Client: The target is shikimate kinase from a Candidatus Bathyarchaeota archaeon: MEGSDLNIAIFGFMGVGKSSVGRLVAEALNMKFVDLDDTIVAAVGKGIPAIFRERGEAGFRELEKEVTGRITALKNVVIACGGGTVLDEDNLEALRGNCRMILLTADPKTILERVEINGDTRPLLGGEEKVEPITRLLRQRKTRYYEAADKVVDTSEKTQALVAREIIEYIAGVNE

The starting minibinder, 69 residues long, is: MSVLRFLYTAMMLILFDDDEEKAKRMLKKVIKRIKKMSKEEIKKELNELKDIIGYDDLELISKIVDMIR

Where does it sit?

Consultant: Its first helix lies against target Phe13, Pro108 and Leu138, its second along the stretch from Gly127 to Arg139, and its fourth reaches from Phe52 to Ile134. All structures and outcomes here are computed, with nothing measured in an assay.

Client: Take Phe16Leu, Lys22Leu and Ile31Glu together. Phe16 rests on target Phe13 and Pro108, Lys22 grazes Leu112, and Ile31 meets Val131 and Ile134. Is predicted binding enhanced?

Consultant: No, diminished, and no reliable pose emerges. Losing an aromatic ring or putting charge against nonpolar residues could be responsible, but the replacements can't be separated.

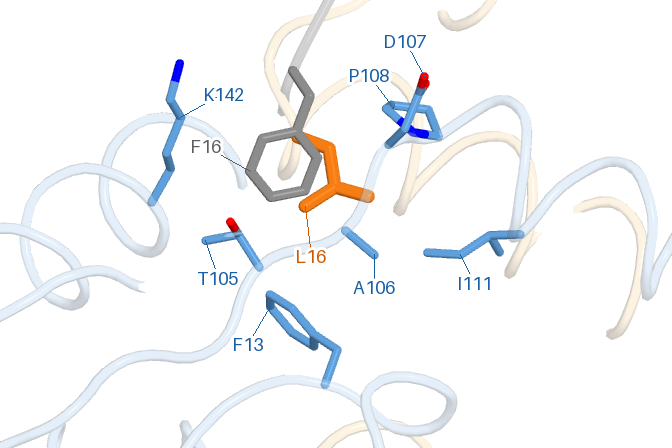
Phe16Leu near target Phe13 and Pro108, with the old side chain gray, the new one orange and target residues blue. The close-ups each come from a single predicted structure, whose polar contacts are dashed; some don't hold up in repeat predictions, and the text doesn't count them.

Client: Binder Leu15 touches target Phe13, Leu138 and Lys142, while Ile64 and Ile68 touch Ile134. With Leu15Tyr, Ile64Glu and Ile68Leu, does the modelled variant hold on as well?

Consultant: No, less well, again with an uncertain pose. Tyrosine may be too bulky, or glutamate unsuited to oily Ile134. The starting design remains the reference.

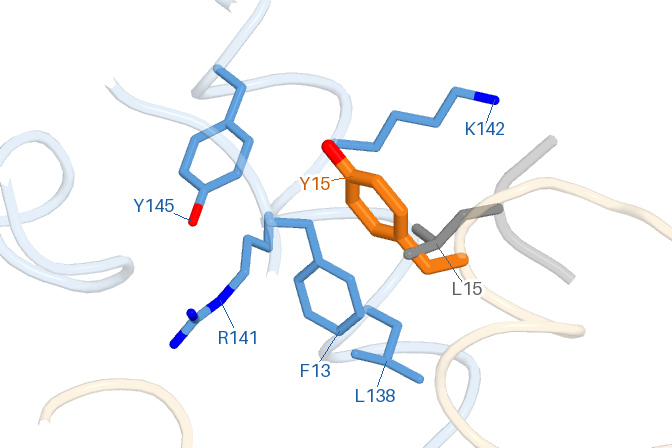
Leu15Tyr near target Phe13, Leu138 and Lys142.

Client: Binder Asp17 lies against target Pro108. Does Asp17Gly push predicted affinity up or down?

Consultant: Up, so this becomes the reference. Glycine only brushes Pro108, which suggests that a side chain here, especially a charged one, gets in the way.

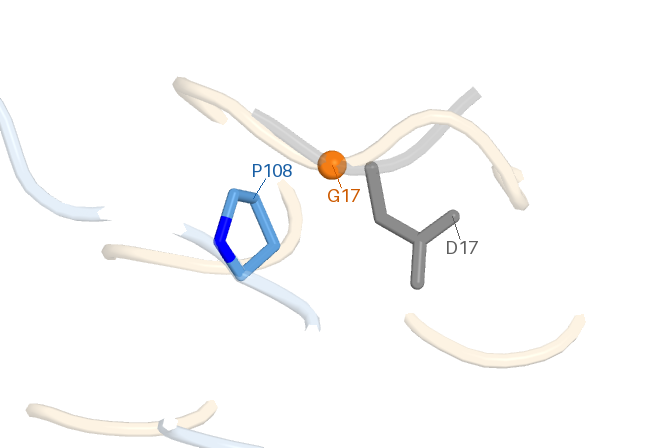
Asp17Gly beside target Pro108.

Client: Met12 contacts target Ala106 and Ile111; Leu15, Phe13, Leu138 and Lys142; and Lys28, Glu128 and Val131. Do Met12Gln, Leu15Ile and Lys28Arg enhance modelled binding?

Consultant: Yes, and all three carry forward. Gln12 hydrogen-bonds to the backbone of target Met14, Ile15 adds packing on Arg141 and Tyr145, and Arg28 forms a salt bridge with Glu128. Any of these could contribute.

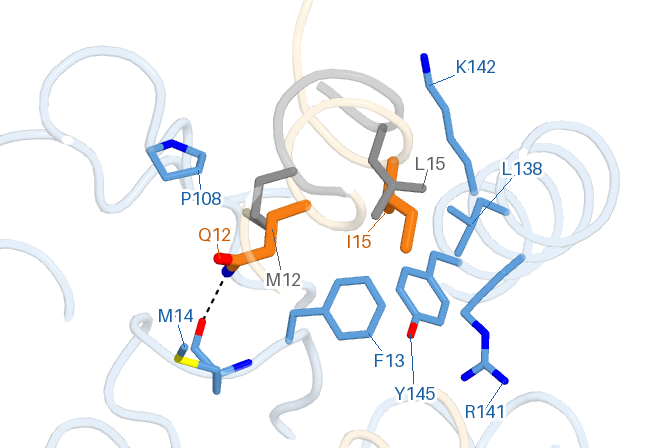
Leu15Ile and Met12Gln among target Phe13, Met14, Leu138 and Tyr145.

Client: Binder Arg5 has no lasting target contact. Is Arg5Ile expected to hold on as well?

Consultant: No, less well, so the reference stands. Isoleucine finds no partner either, and binder Thr9 and Leu13 lose contact with target Leu112 and Lys109. The effect may be indirect.

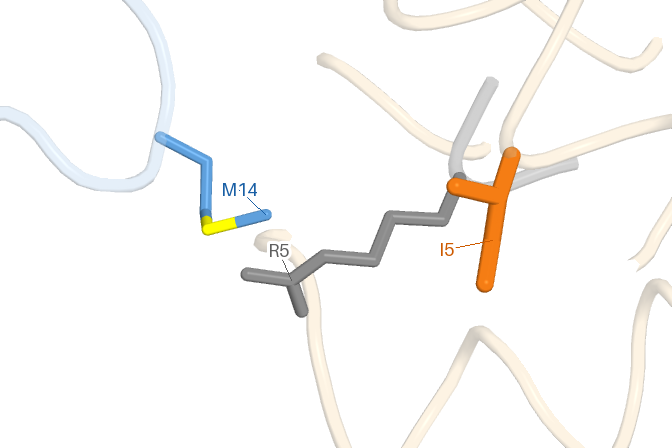
Arg5Ile with target Met14.

Client: Binder Met1 just skims target Ile111. Which way does Met1Asp move computed affinity?

Consultant: Neither way, it seems, and it isn't kept. Aspartate makes no consistent contact, so this end of the chain probably contributes little.

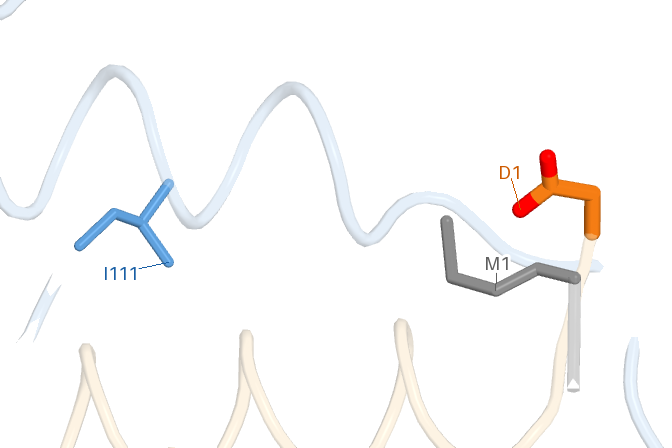
Met1Asp with target Ile111.

Client: Arg28 pairs with target Glu128, and Lys29 grazes Ile117, Asn118 and Leu124. Is predicted binding enhanced by Arg28His with Lys29Gln?

Consultant: No, essentially unaltered, so the reference stays. His28 still packs against target Glu128 and Val131 without the salt bridge, and Gln29 stays peripheral. That bridge may therefore be dispensable.

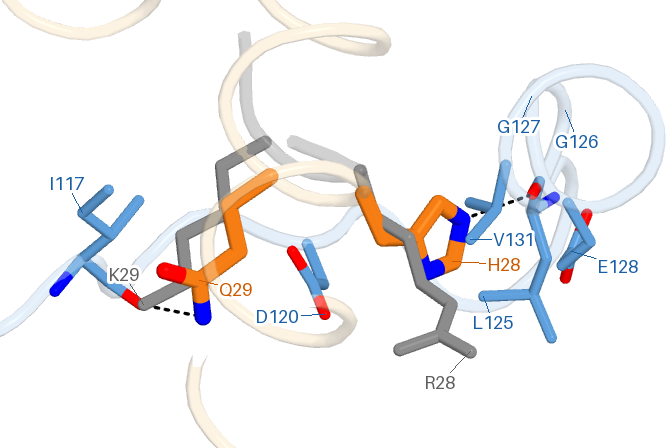
Arg28His and Lys29Gln near target Ile117, Glu128 and Val131.

Client: Binder Asp57 touches target Phe13 and hydrogen-bonds to the backbone of Met14. Does Asp57Glu hold on as well in the prediction?

Consultant: Yes, even better, making it the reference. Glutamate keeps the Phe13 contact but loses the hydrogen bond, while binder Ile14 and Glu20 gain target Thr135. The longer side chain may let the binder settle differently.

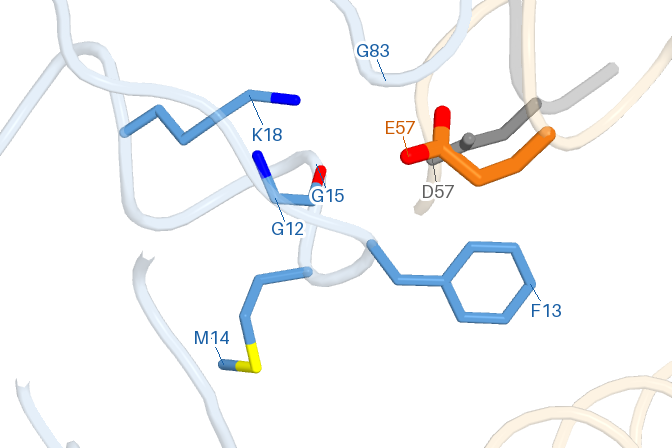
Asp57Glu near target Phe13 and Met14.

Client: Phe6 leans on target Ile117, and Thr9 on Leu112. What is your opinion of Phe6Leu with Thr9Ser: modelled affinity up or down?

Consultant: Apparently neither, and we leave both behind. Leu6 finds target Val115, while Ser9 only brushes Pro108 and Ile111. This edge seems to tolerate smaller side chains.

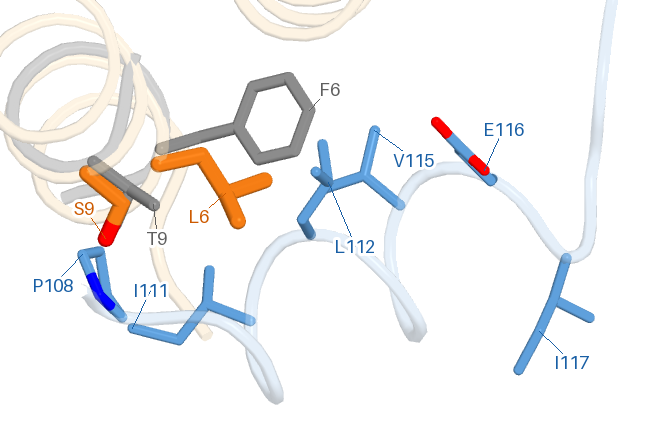
Phe6Leu and Thr9Ser near target Leu112, Val115 and Ile117.

Client: Gly54, in a binder loop, makes glancing contact with target Gly15. Does Gly54Lys enhance computed binding?

Consultant: No, it diminishes it, and is dropped. Lysine forms salt bridges with target Asp35 and Asp37, but binder Phe6, Thr9 and Glu20 lose contacts. Perhaps the loop needs glycine's flexibility, or the new pairing pulls the binder askew.

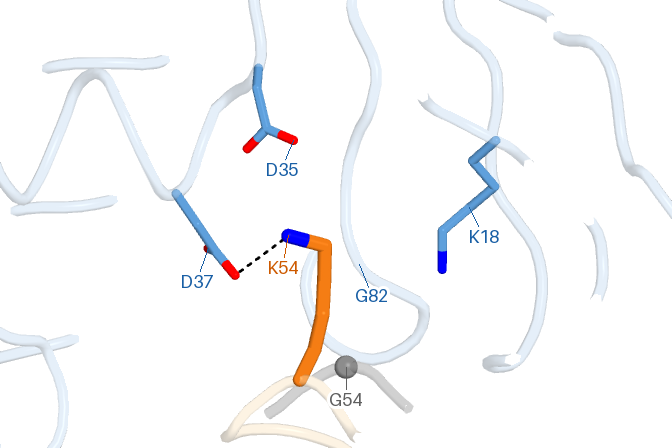
Gly54Lys near target Asp35 and Asp37.

Client: Met11 rests on target Phe13 and Leu138, and Ile14 on Thr135 and Leu138. With Met11Glu and Ile14Leu, is the hold expected to be as good?

Consultant: Yes, better still, giving a new reference. Glu11 keeps only target Leu138, Leu14 adds Lys142, and the pose shifts, bringing binder Arg5 and Tyr8 onto target Val115. That repositioning may be the benefit, though neither replacement can be credited alone.

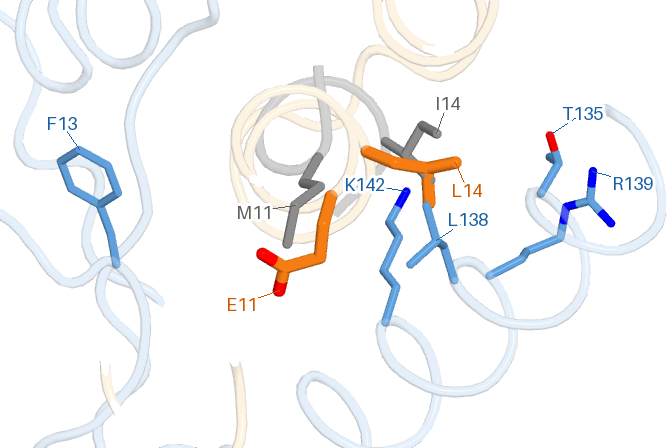
Ile14Leu and Met11Glu near target Phe13, Leu138 and Lys142.

Client: Binder Leu13 nestles among target Pro108, Ile111 and Leu112. Does Leu13Ile send predicted affinity up or down?

Consultant: Up, and it joins the reference. Isoleucine keeps the same partners, while binder Thr9 and Gln12 pick up target Leu112 and Ile111. Its branching may fit this nonpolar patch more snugly.

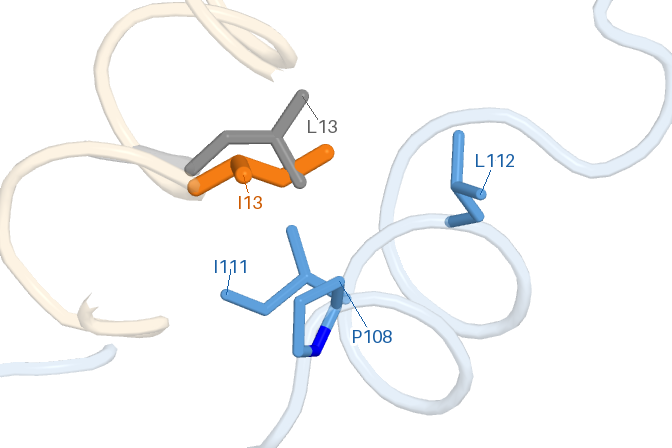
Leu13Ile against target Pro108, Ile111 and Leu112.

Client: Binder Phe16 now contacts target Gly12, Phe13, Leu103 and Tyr145, with a backbone hydrogen bond to Ala106. Is modelled binding enhanced by Phe16Ile?

Consultant: No, greatly diminished, so Phe16 stays. Isoleucine touches target Phe13, Thr105, Ala106 and Pro108, but loses Gly12, Leu103, Tyr145 and the hydrogen bond. It is probably too short to fill the pocket as the ring does.

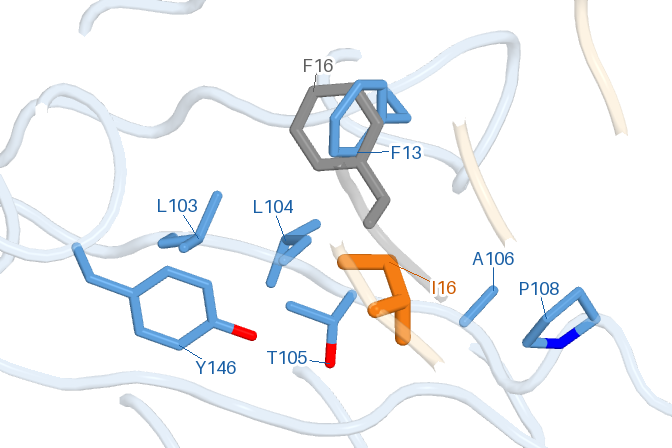
Phe16Ile near target Phe13, Leu103 and Ala106.

Client: Suppose Phe16Ile, in that pocket, comes with Ile31Val and Ile53Val. Ile31 touches target Gly127, Lys130 and Val131; Ile53 has no regular partner. Does the computed hold match the reference?

Consultant: No, it is far weaker, and nothing is kept. Ile16 touches only target Pro108, Val31 only Val131, and Val53 skims Met14. Since Phe16Ile does so much damage alone, it is the likely cause.

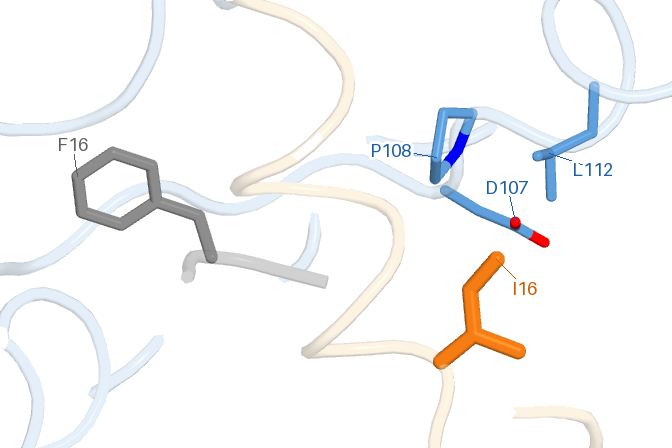
Phe16Ile near target Asp107, Pro108 and Leu112, with the old binder laid onto the new pose.

Client: Binder Gly17 lightly contacts target Ala106, Pro108 and Ile111. Does Gly17Trp raise or lower expected affinity?

Consultant: It lowers it sharply, so glycine stays. Tryptophan hydrogen-bonds to target Asp107 and packs on Pro108, Lys109 and Leu112, yet binder Phe6, Tyr8 and Gln12 lose partners. With glycine also beating aspartate, bulk here probably displaces the helix.

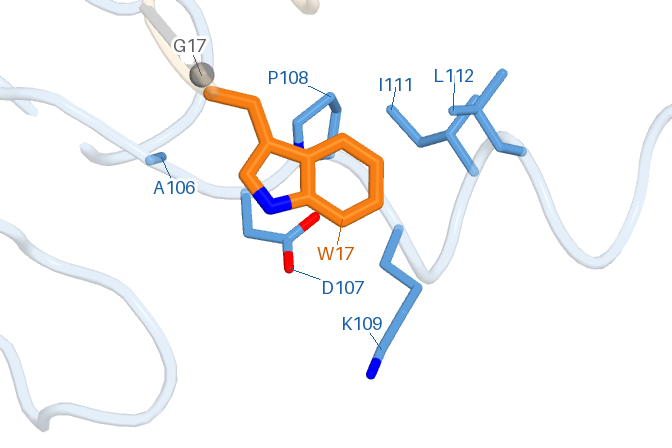
Gly17Trp near target Asp107, Pro108 and Leu112.

Client: Binder Glu20 forms a salt bridge with target Arg139, while Glu59 sits near the like-charged target Glu57. Do Glu20Arg and Glu59Lys enhance predicted binding?

Consultant: No, they reduce it greatly, and both are dropped. Lys59 pairs with target Glu57 but approaches Arg61, and Arg20 faces the positive Arg139 and Lys142. Repulsion plausibly outweighs the new bridge, though the two effects aren't isolated.

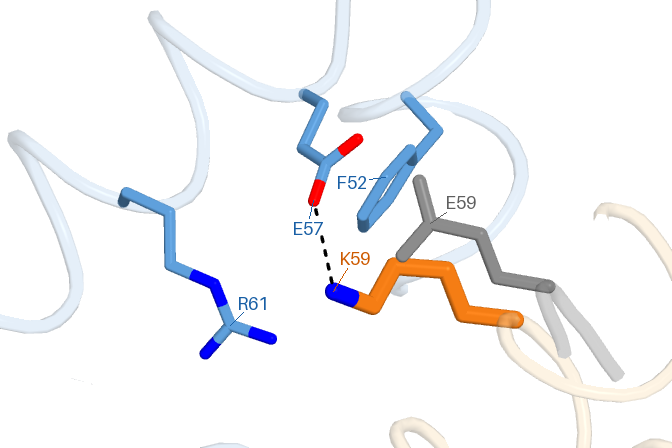
Glu59Lys near target Phe52, Glu57 and Arg61.

Client: Which design comes out best?

Consultant: The one carrying Met11Glu, Met12Gln, Leu13Ile, Ile14Leu, Leu15Ile, Asp17Gly, Lys28Arg and Asp57Glu. It is predicted to bind far better than the start, with a confidently modelled interface: MSVLRFLYTAEQILIFGDDEEKAKRMLRKVIKRIKKMSKEEIKKELNELKDIIGYDELELISKIVDMIR

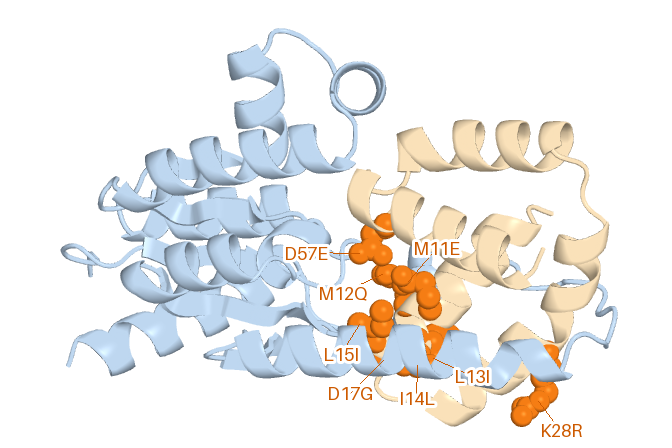
The final complex, target pale blue and binder pale orange, with side chains that differ from the start as orange spheres.

Client: So what does this target want?

Consultant: The predictions favor a closely fitted first helix. That means an aromatic ring at binder position 16, reaching target Phe13, Leu103 and Tyr145, tiny glycine at 17, and isoleucine at 13 against Pro108, Ile111 and Leu112. Aliphatic side chains at 14 and 15 cover target Leu138, and binder Leu27, Ile31, Ile64 and Ile68 cover the Val131 and Ile134 patch, though none of these is tested singly.

They also favor glutamate at binder 57 and, less certainly, an acid at 20 facing target Arg139, while positions 1, 6, 9, 28 and 29 look tolerant. Avoid shrinking Phe16, enlarging Gly17, or introducing isoleucine at 5 or lysine at 54. An added salt bridge or hydrogen bond is not expected to pay if it unsettles the surrounding packing.